The target was a VCBS domain-containing protein from Chromobacterium, possibly just one domain of it, and the binder was a nanobody. All structures and binding outcomes here were computed from predicted interfaces; none was measured, so whether any design really binds is unknown. Residues are numbered sequentially along each chain, not by an antibody scheme.

Target: AKDGTAHDITVVVNGVNDAATFSGNDAGAVTEDLNVSAANTLDYSGKLNVADADQGQASFDTTRVDNKTNNLGSITIDADGNWHYSVDNAKVQYLGQGDTRTEVFTVYAKDGTAHDITVVVNGVND

Starting design: QVKLQQSGGGLVQPGGSLRLSCAASESINSRHLLGWYRQAPGNQRELVATIFGSAPPEYADSVKGRFTISRDNAKNTVYLQMNNLEPGDTAVYYCNLVKILVFEPNEKYWGQGTQVTVSS

Structure prediction before any mutation:
């Protein structure tokens, strides 16, 4: 069969013996109306570390970020694990004082191992 | 249930300084959003400062350069150092701890409040 060359399909079980592991900062927080950028965004930067047990530290797939929750903001991550969250301050104005919104993103090591980054948006209006 | 016990505060003249303390009954960790809020009579409670993880603290514009939030994880305590106090800083100050959870509502805890009065 041509859809995977069934007789010689290679199933690569990445990470069975040496999946990437993570440490460092996998959570952030922004506060509505606080430290708003010139582009009217709320921003948070963090650093997630990744290691491959067989080869020391691994790197991140910079092209793959998935929304695990229905996120209003977005995240980028570089190969070294520096990540940046941004959300338009106007989109979060509906949050009252004491309300929070939790936004969860999935990032990936180059070997495909997933890890979640969680950002809390803290409300201050009304 | 996290309990937040506040101390510090009191009466101070304009230009003076105070340090507020807030001790948590549990260990403070990187999944906790810590903050200070204040409420003057007749006003809504407003955010003063927050600290989270290793990122720089954030401050309301009205207190930038005068107030500093910090924490001592060994003592499970968050602080607010208040310098160059002005009459407009008069309020009850509340510390706040938010446990950040995925797929569940975040848990929020408040201290009992500490009065700060700035008057000549």
């Amino acid at each position: 069969a041509k859809d995977g060359t069934a007789h010689d399909i290679t199933v690569v079980v990445n990470g069975v013996n040496d999946a990437a592991t993570f440490s460092g900062n996998d959570a952030g927080a922004v506060t509505e109306d606080l430290n708003v950028s010139a582009a009217n965004t709320l921003d948070y930067s963090g650093k997630l570390n990744v290691a491959d047990a067989d080869q020391g530290q691994a790197s991140f797939d910079t092209t793959r970020v998935d929304n695990k929750t229905n996120n209003l903001g977005s995240i980028t991550i570089d190969a070294d694990g520096n990540w940046h969250y941004s959300v338009d301050n106007a989109k979060v104005q509906y949050l009252g004082q004491g309300d929070t919104r939790t936004e969860v993103f999935t990032v990936y090591a180059k070997d495909g191992t997933a890890h979640d980054i969680t950002v809390v948006v803290n409300g201050v209006n009304d | 249930q996290v309990k937040l016990q506040q101390s510090g505060g009191g009466l101070v003249q304009p230009g003076g300084s105070l340090r507020l303390s807030c001790a948590a009954s549990e260990s403070i960790n990187s999944r906790h959003l810590l903050g200070w809020y204040r409420q003057a009579p007749g006003n809504q409670r407003e955010l003063v400062a927050t600290i989270f993880g290793s990122a720089p603290p954030e401050y309301a514009d009205s207190v930038k350069g005068r107030f500093t939030i910090s924490r001592d994880n060994a003592k499970n305590t968050v602080y607010l150092q208040m310098n160059n106090l002005e009459p407009g800083d008069t309020a009850v100050y509340y510390c706040n701890l938010v446990k950040i959870l995925v797929f569940e509502p975040n848990e929020k805890y408040w201290g009992q409040g500490t009065q700060v009065t700035v008057s000549s």

The starting design was modelled against a patch made of target strands (A27 to T31, T100 to V104, T118 to N122) and nearby loops, including the one at G24 to D26. From CDR2, the binder's F52 lay against the target's A27. From CDR3, I100 rested on V120, F103 covered K68, N106 hydrogen-bonded to T100 and T102, and the side chain of K108 bonded to the backbone of G98. The framework residue R45 added a backbone hydrogen bond to Q97. This design was the first reference.

## Trial 1: S54→N

The edit fell in CDR2, where the binder's S54 only grazed the target's N25.

Scored S54→N. Predicted verdict: neutral, and the reference stayed as it was. The new N54 side chain was modelled with a hydrogen bond to the backbone of G24. The swap exchanged one small polar residue for another, which may be why so little changed, though the contacts alone don't say why the added bond brought no gain.

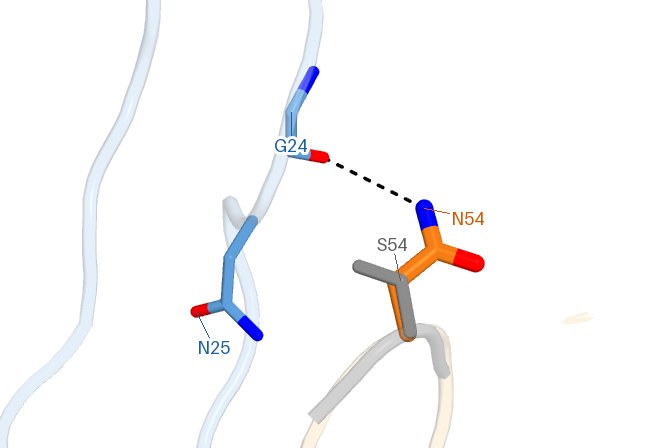
Close-up of S54→N near the target's G24 and N25, with the old side chain in gray, the new one in orange and the target's residues in blue. Each close-up shows one of several predicted models, with close polar atoms joined by dashes; the text goes by what most predictions agree on, which may be fewer bonds.

## Trial 2: T50→W, F52→L and F103→W

Three edits were made together. In CDR2, T50 had no lasting contact with the target and F52 lay against A27. In CDR3, F103 covered K68.

Binding to the target under the three edits was predicted to be impaired, and the reference was kept. The model did not settle on a trustworthy placement for this variant, so there were no new contacts to interpret, and the loss could not be assigned to any one of the edits.

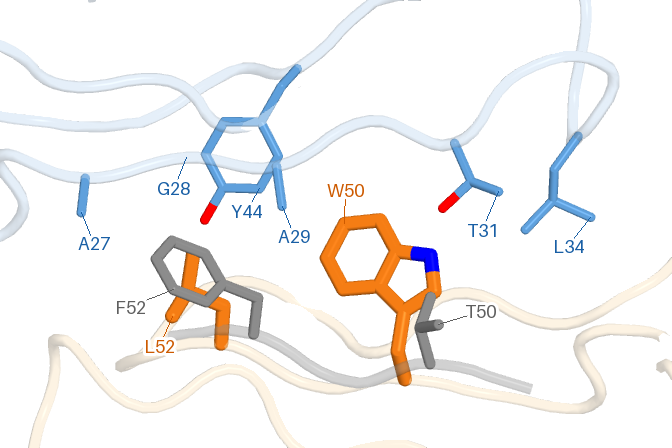
Close-up of T50→W and F52→L, with the target's A27, G28, A29, T31, L34 and Y44.

## Trial 3: H32→N

H32 sat in CDR1 and made no steady contact with the target.

For the H32→N variant, predicted affinity matched the reference, which did not change. N32 also made no steady contact. Elsewhere, the binder's E58 picked up a hydrogen bond to the target's N35. The flat result probably reflects a position that doesn't meet the target.

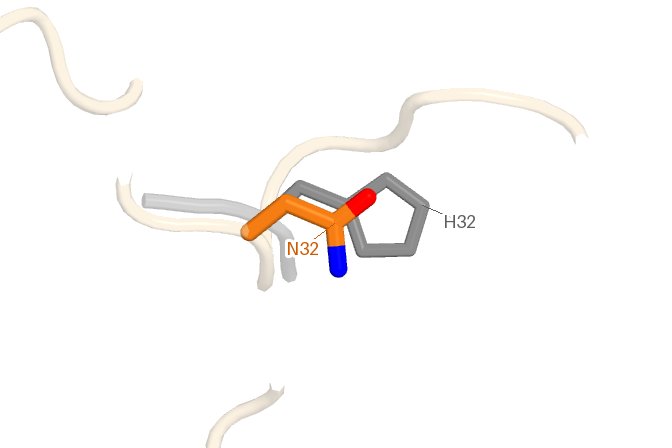
Close-up of H32→N, with no target residue close enough to be drawn.

## Trial 4: R31→P, A55→S and N106→F

R31 in CDR1 grazed the target's T118, and A55 in CDR2 grazed Y44. N106 in CDR3 did more, hydrogen-bonding to T100 and T102.

Scored R31→P, A55→S and N106→F together. Predicted verdict: a large loss, so the reference stood. Again no reliable placement emerged. One likely contributor is that phenylalanine's side chain is nonpolar and could not replace the hydrogen bonds of N106, but the trial did not separate the three edits.

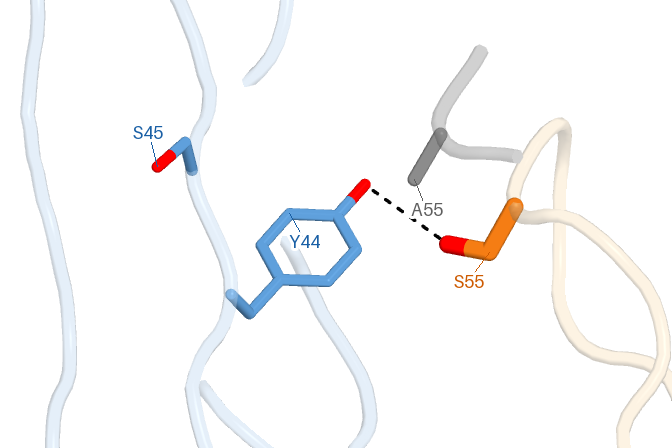
Close-up of A55→S, with the target's Y44 and S45.

## Trial 5: S54→A and N106→D

This pair returned to two positions already seen: S54, which grazed N25, and N106, with its hydrogen bonds to T100 and T102.

Binding to the target under the pair was predicted to be preserved, at about the level of the reference, which stayed in place. A54 made no steady contact, while D106 kept the hydrogen bonds to both threonines. Y37, in the binder's framework, also came to rest on Q97. Aspartate is close to asparagine in size and is also polar, which probably explains why it could stand in at 106.

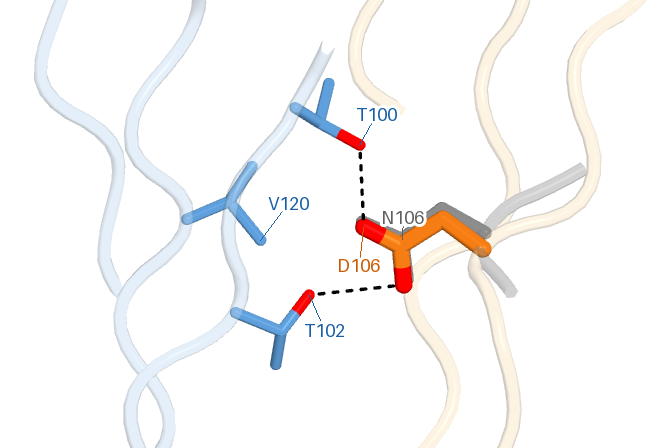
Close-up of N106→D, with the target's T100, T102 and V120.

## Trial 6: L33→Y and L101→R

Both leucines were marginal: L33 in CDR1 grazed the target's N122, and L101 in CDR3 grazed T102.

For the L33→Y, L101→R variant, affinity was predicted to increase relative to the reference, and both edits were carried forward. Y33 now lay against T100, V120 and N122 and hydrogen-bonded to N122. R101 still only grazed T102. Elsewhere, Y37 rested on Q97 and E58 on V30. Tyrosine offers both an aromatic face and a polar group, which suits this mixed patch, so it is the likelier source of the gain, though the edits were not tested apart.

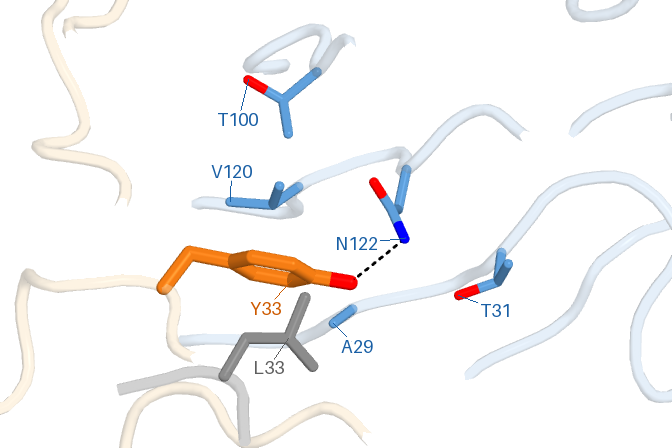
Close-up of L33→Y, with the target's A29, T31, T100, V120 and N122.

## Trial 7: G53→R, E58→T and F103→S

G53 in CDR2 had no steady contact. E58, also in CDR2, lay against the target's V30 and hydrogen-bonded to both the backbone and the side chain of T31. F103 in CDR3 covered K68.

Scored G53→R, E58→T and F103→S together. Predicted verdict: loss, and the edits were dropped. R53 did gain a salt bridge with D26 and contact with A27. But T58 merely grazed T31 and L34, S103 touched nothing steadily, and contacts made by F52, K64 and V102 also disappeared. The smaller side chains at 58 and 103 probably gave up more than the new charge pair returned.

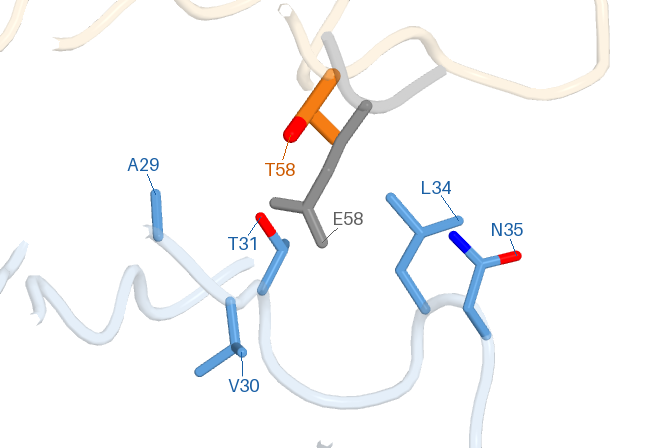
Close-up of E58→T, with the target's A29, V30, T31, L34 and N35.

## Trial 8: P56→V

This was a single edit in CDR2, where P56 lay against the target's Y44.

Binding to the target under P56→V was predicted to be improved, and V56 joined the reference. It stayed against Y44 and added a backbone hydrogen bond to it. Neighbouring S54 gained a backbone hydrogen bond to N25 and a side-chain bond to the backbone of D26, while F52 lost its contact with A29. Proline's ring restricts the backbone, so valine probably helped by freeing the loop while staying hydrophobic.

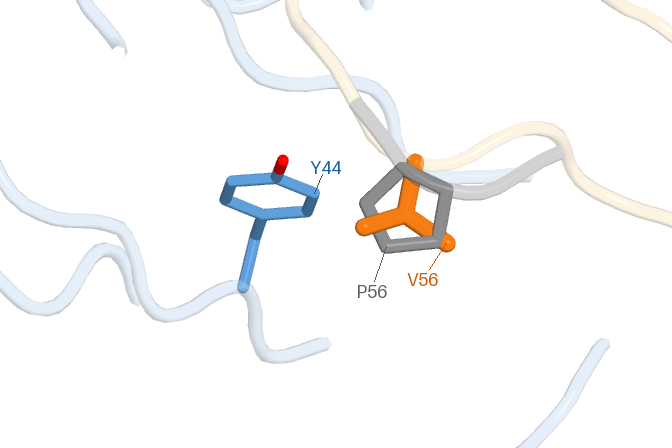
Close-up of P56→V, with the target's Y44.

## Trial 9: R31→S, G53→K and S54→N

R31 and G53 had no steady contact in this reference. S54 now did: it lay against N25, bonded to it through both backbone and side chain, and reached the backbone of D26.

For the variant with all three edits, affinity was predicted to increase relative to the reference, and all three were carried forward. S31 still touched nothing steadily. K53 formed a salt bridge with D26 and lay against A27. N54 kept the earlier bonds and added others, reaching the backbones of G24 and A27 and the side chain of D26. A positive charge facing the acidic D26 is a plausible reason for the gain, but the shares of K53 and N54 were not separated.

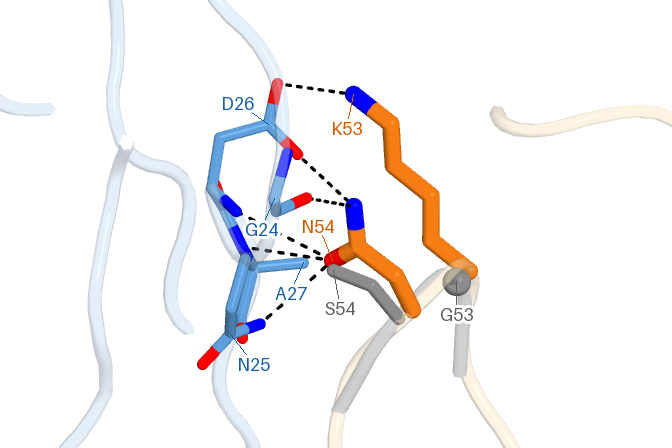
Close-up of G53→K and S54→N, with the target's G24, N25, D26 and A27.

## Trial 10: E58→R

E58, tested alone here, lay against the target's V30 and L34 and hydrogen-bonded to the backbone and side chain of T31.

Scored E58→R. Predicted verdict: loss, and E58 was kept. R58 had a single hydrogen bond, to N35, in place of all those contacts, and V56 no longer lay against Y44. Arginine is longer and carries the opposite charge, so it probably could not take up glutamate's place beside T31.

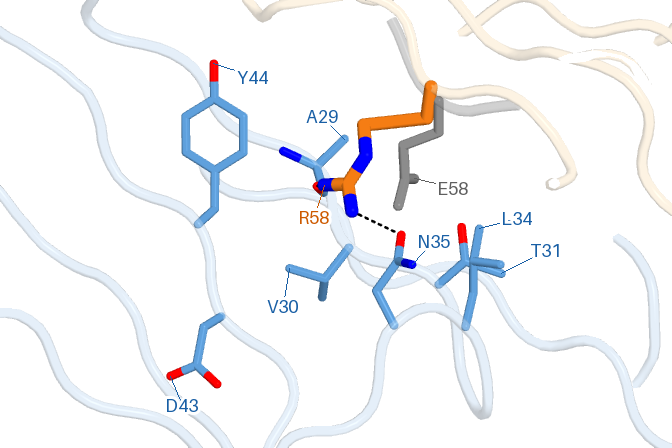
Close-up of E58→R, with the target's A29, V30, T31, L34, N35, D43 and Y44.

## Trial 11: Y33→W, A55→S and R101→W

Y33 lay against T100, V120 and N122 and hydrogen-bonded to N122. A55 lay against A27, G28 and Y44, and R101 grazed T102.

Binding to the target under these edits was predicted to be severely impaired, and the reference was unchanged. W33 kept V120 and N122 but lost T100 and the hydrogen bond. S55 lost A27, W101 still grazed T102, and the binder's W110 moved onto G98. Tryptophan is bulkier than tyrosine and lacks its hydroxyl, which may have hurt at 33, but these modest changes don't fully explain so large a drop.

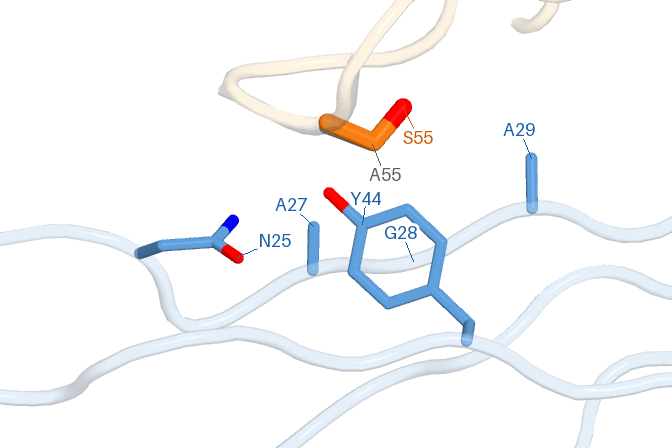
Close-up of A55→S, with the target's N25, A27, G28, A29 and Y44.

## Trial 12: N54→S, I100→Y and V102→P

N54 held the G24 to A27 loop region through its network of hydrogen bonds. In CDR3, I100 lay against T102 and V120, and V102 against V104.

For this variant, affinity was predicted to decrease greatly relative to the reference, which was retained. S54 kept bonds to N25 and the backbone of D26 but lost those to G24 and A27. Y100 kept only T102, and P102 had no steady contact. Y33 lost its hydrogen bond to N122, and F103 came away from K68 and T69. Less hydrophobic contact from CDR3 probably contributed, with no single edit isolated.

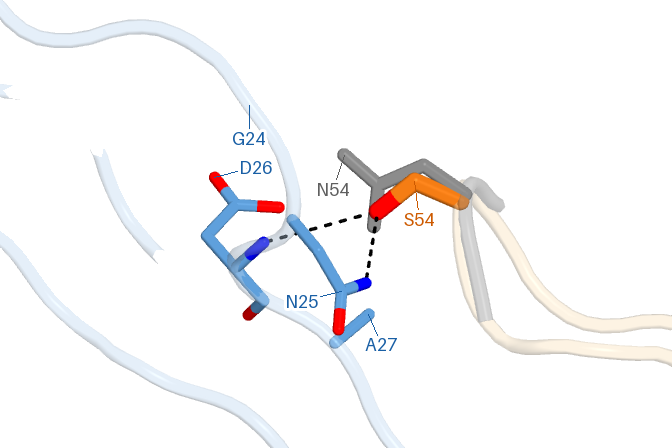
Close-up of N54→S, with the target's G24, N25, D26 and A27.

## Trial 13: F52→W, I100→M and N106→Y

F52 lay against A27, T118 and V120, I100 against T102 and V120, and N106 hydrogen-bonded to T100 and T102.

Scored F52→W, I100→M and N106→Y together. Predicted verdict: a large loss, with nothing carried forward. W52 kept its contacts and added G28, and M100 exchanged T102 for T100. Y106 turned to D99, abandoning both threonines. The K53 salt bridge with D26 also vanished, and N54 loosened. The bulkier residue at 106 may have displaced the binder, though the trial cannot single it out.

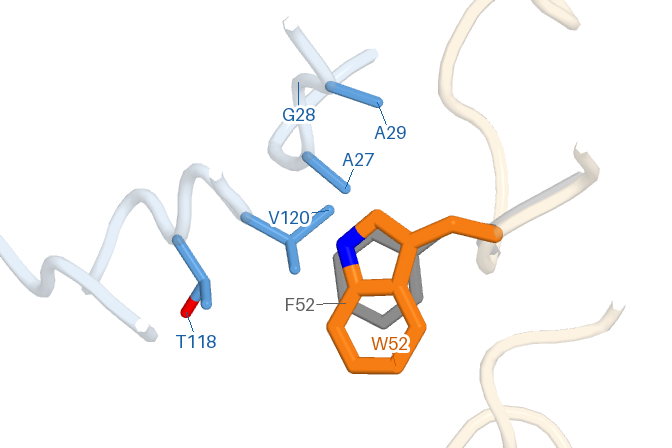
Close-up of F52→W, with the target's A27, G28, A29, T118 and V120.

## Trial 14: K53→Y, E58→V and F103→V

K53 held its salt bridge with D26 and lay against A27. E58 had its contacts with V30, T31 and L34, and F103 covered K68 and T69.

Binding to the target under the three edits was predicted to be impaired, and the reference stayed. Y53 kept A27 but lost the salt bridge, V58 only grazed its neighbours, and V103 touched nothing steadily. L47 also lost T31. Removing both charged side chains probably cost polar contacts that the uncharged replacements did not restore.

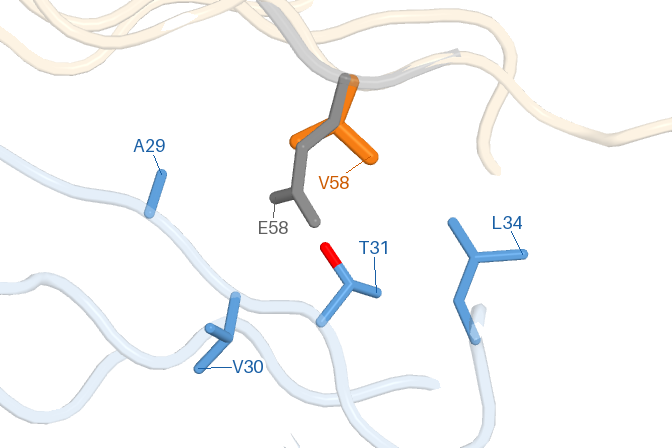
Close-up of E58→V, with the target's A29, V30, T31 and L34.

## Trial 15: Y59→N

Y59, at the end of CDR2, only grazed the target's L34.

For the Y59→N variant, predicted affinity matched the reference, which was left unchanged. N59 grazed L34 in the same way, so the position probably carries little of the interface.

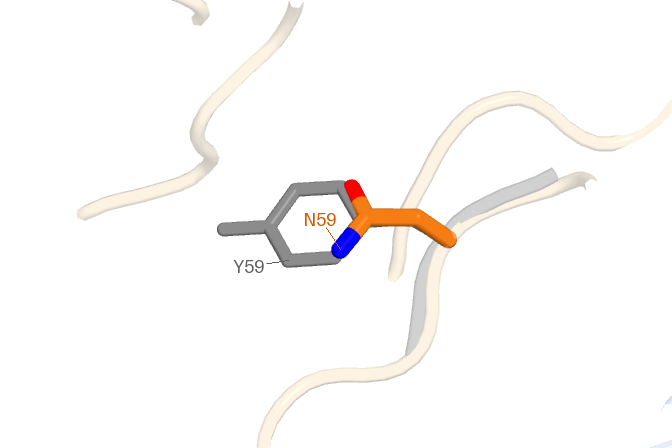
Close-up of Y59→N, with no target residue close enough to be drawn.

## The best design

The best design was the reference set in trial 9, carrying R31→S, L33→Y, G53→K, S54→N, P56→V and L101→R. It was predicted to bind far better than the starting design, with a confidently modelled interface.

Final design: QVKLQQSGGGLVQPGGSLRLSCAASESINSSHYLGWYRQAPGNQRELVATIFKNAVPEYADSVKGRFTISRDNAKNTVYLQMNNLEPGDTAVYYCNLVKIRVFEPNEKYWGQGTQVTVSS

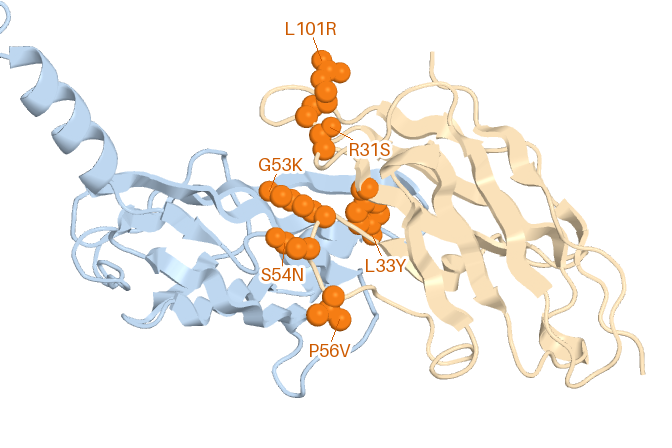
The whole final complex, with the target in pale blue, the binder in pale orange and the side chains that differ from the start as orange spheres.

## What this target wants from a binder

The predictions favored a CDR2 that met the target with mixed chemistry. Position 58 wanted glutamate: arginine alone lost, and threonine and valine appeared only in losing groups. Position 56 favored valine over proline, also shown by a single edit. At 53, a positive charge suited D26, but arginine made the same salt bridge in a losing group, so that contact was not enough by itself. Asparagine at 54 had the richest bonding in the final design, yet made no difference when first tested alone.

Around these, the predictions favored tyrosine at 33, phenylalanine at 52 and 103, small alanine at 55, and hydrophobic side chains at 100 and 102. Position 106 wanted a compact polar residue: aspartate was tolerated beside S54→A, while phenylalanine and tyrosine came with large losses. Most of this evidence came from grouped edits, so it remains tentative.

What to avoid, on these predictions, was trading E58 away, shrinking F103, or putting bulky aromatics at 106. Positions 32 and 59 tolerated their single edits and seemed to matter little.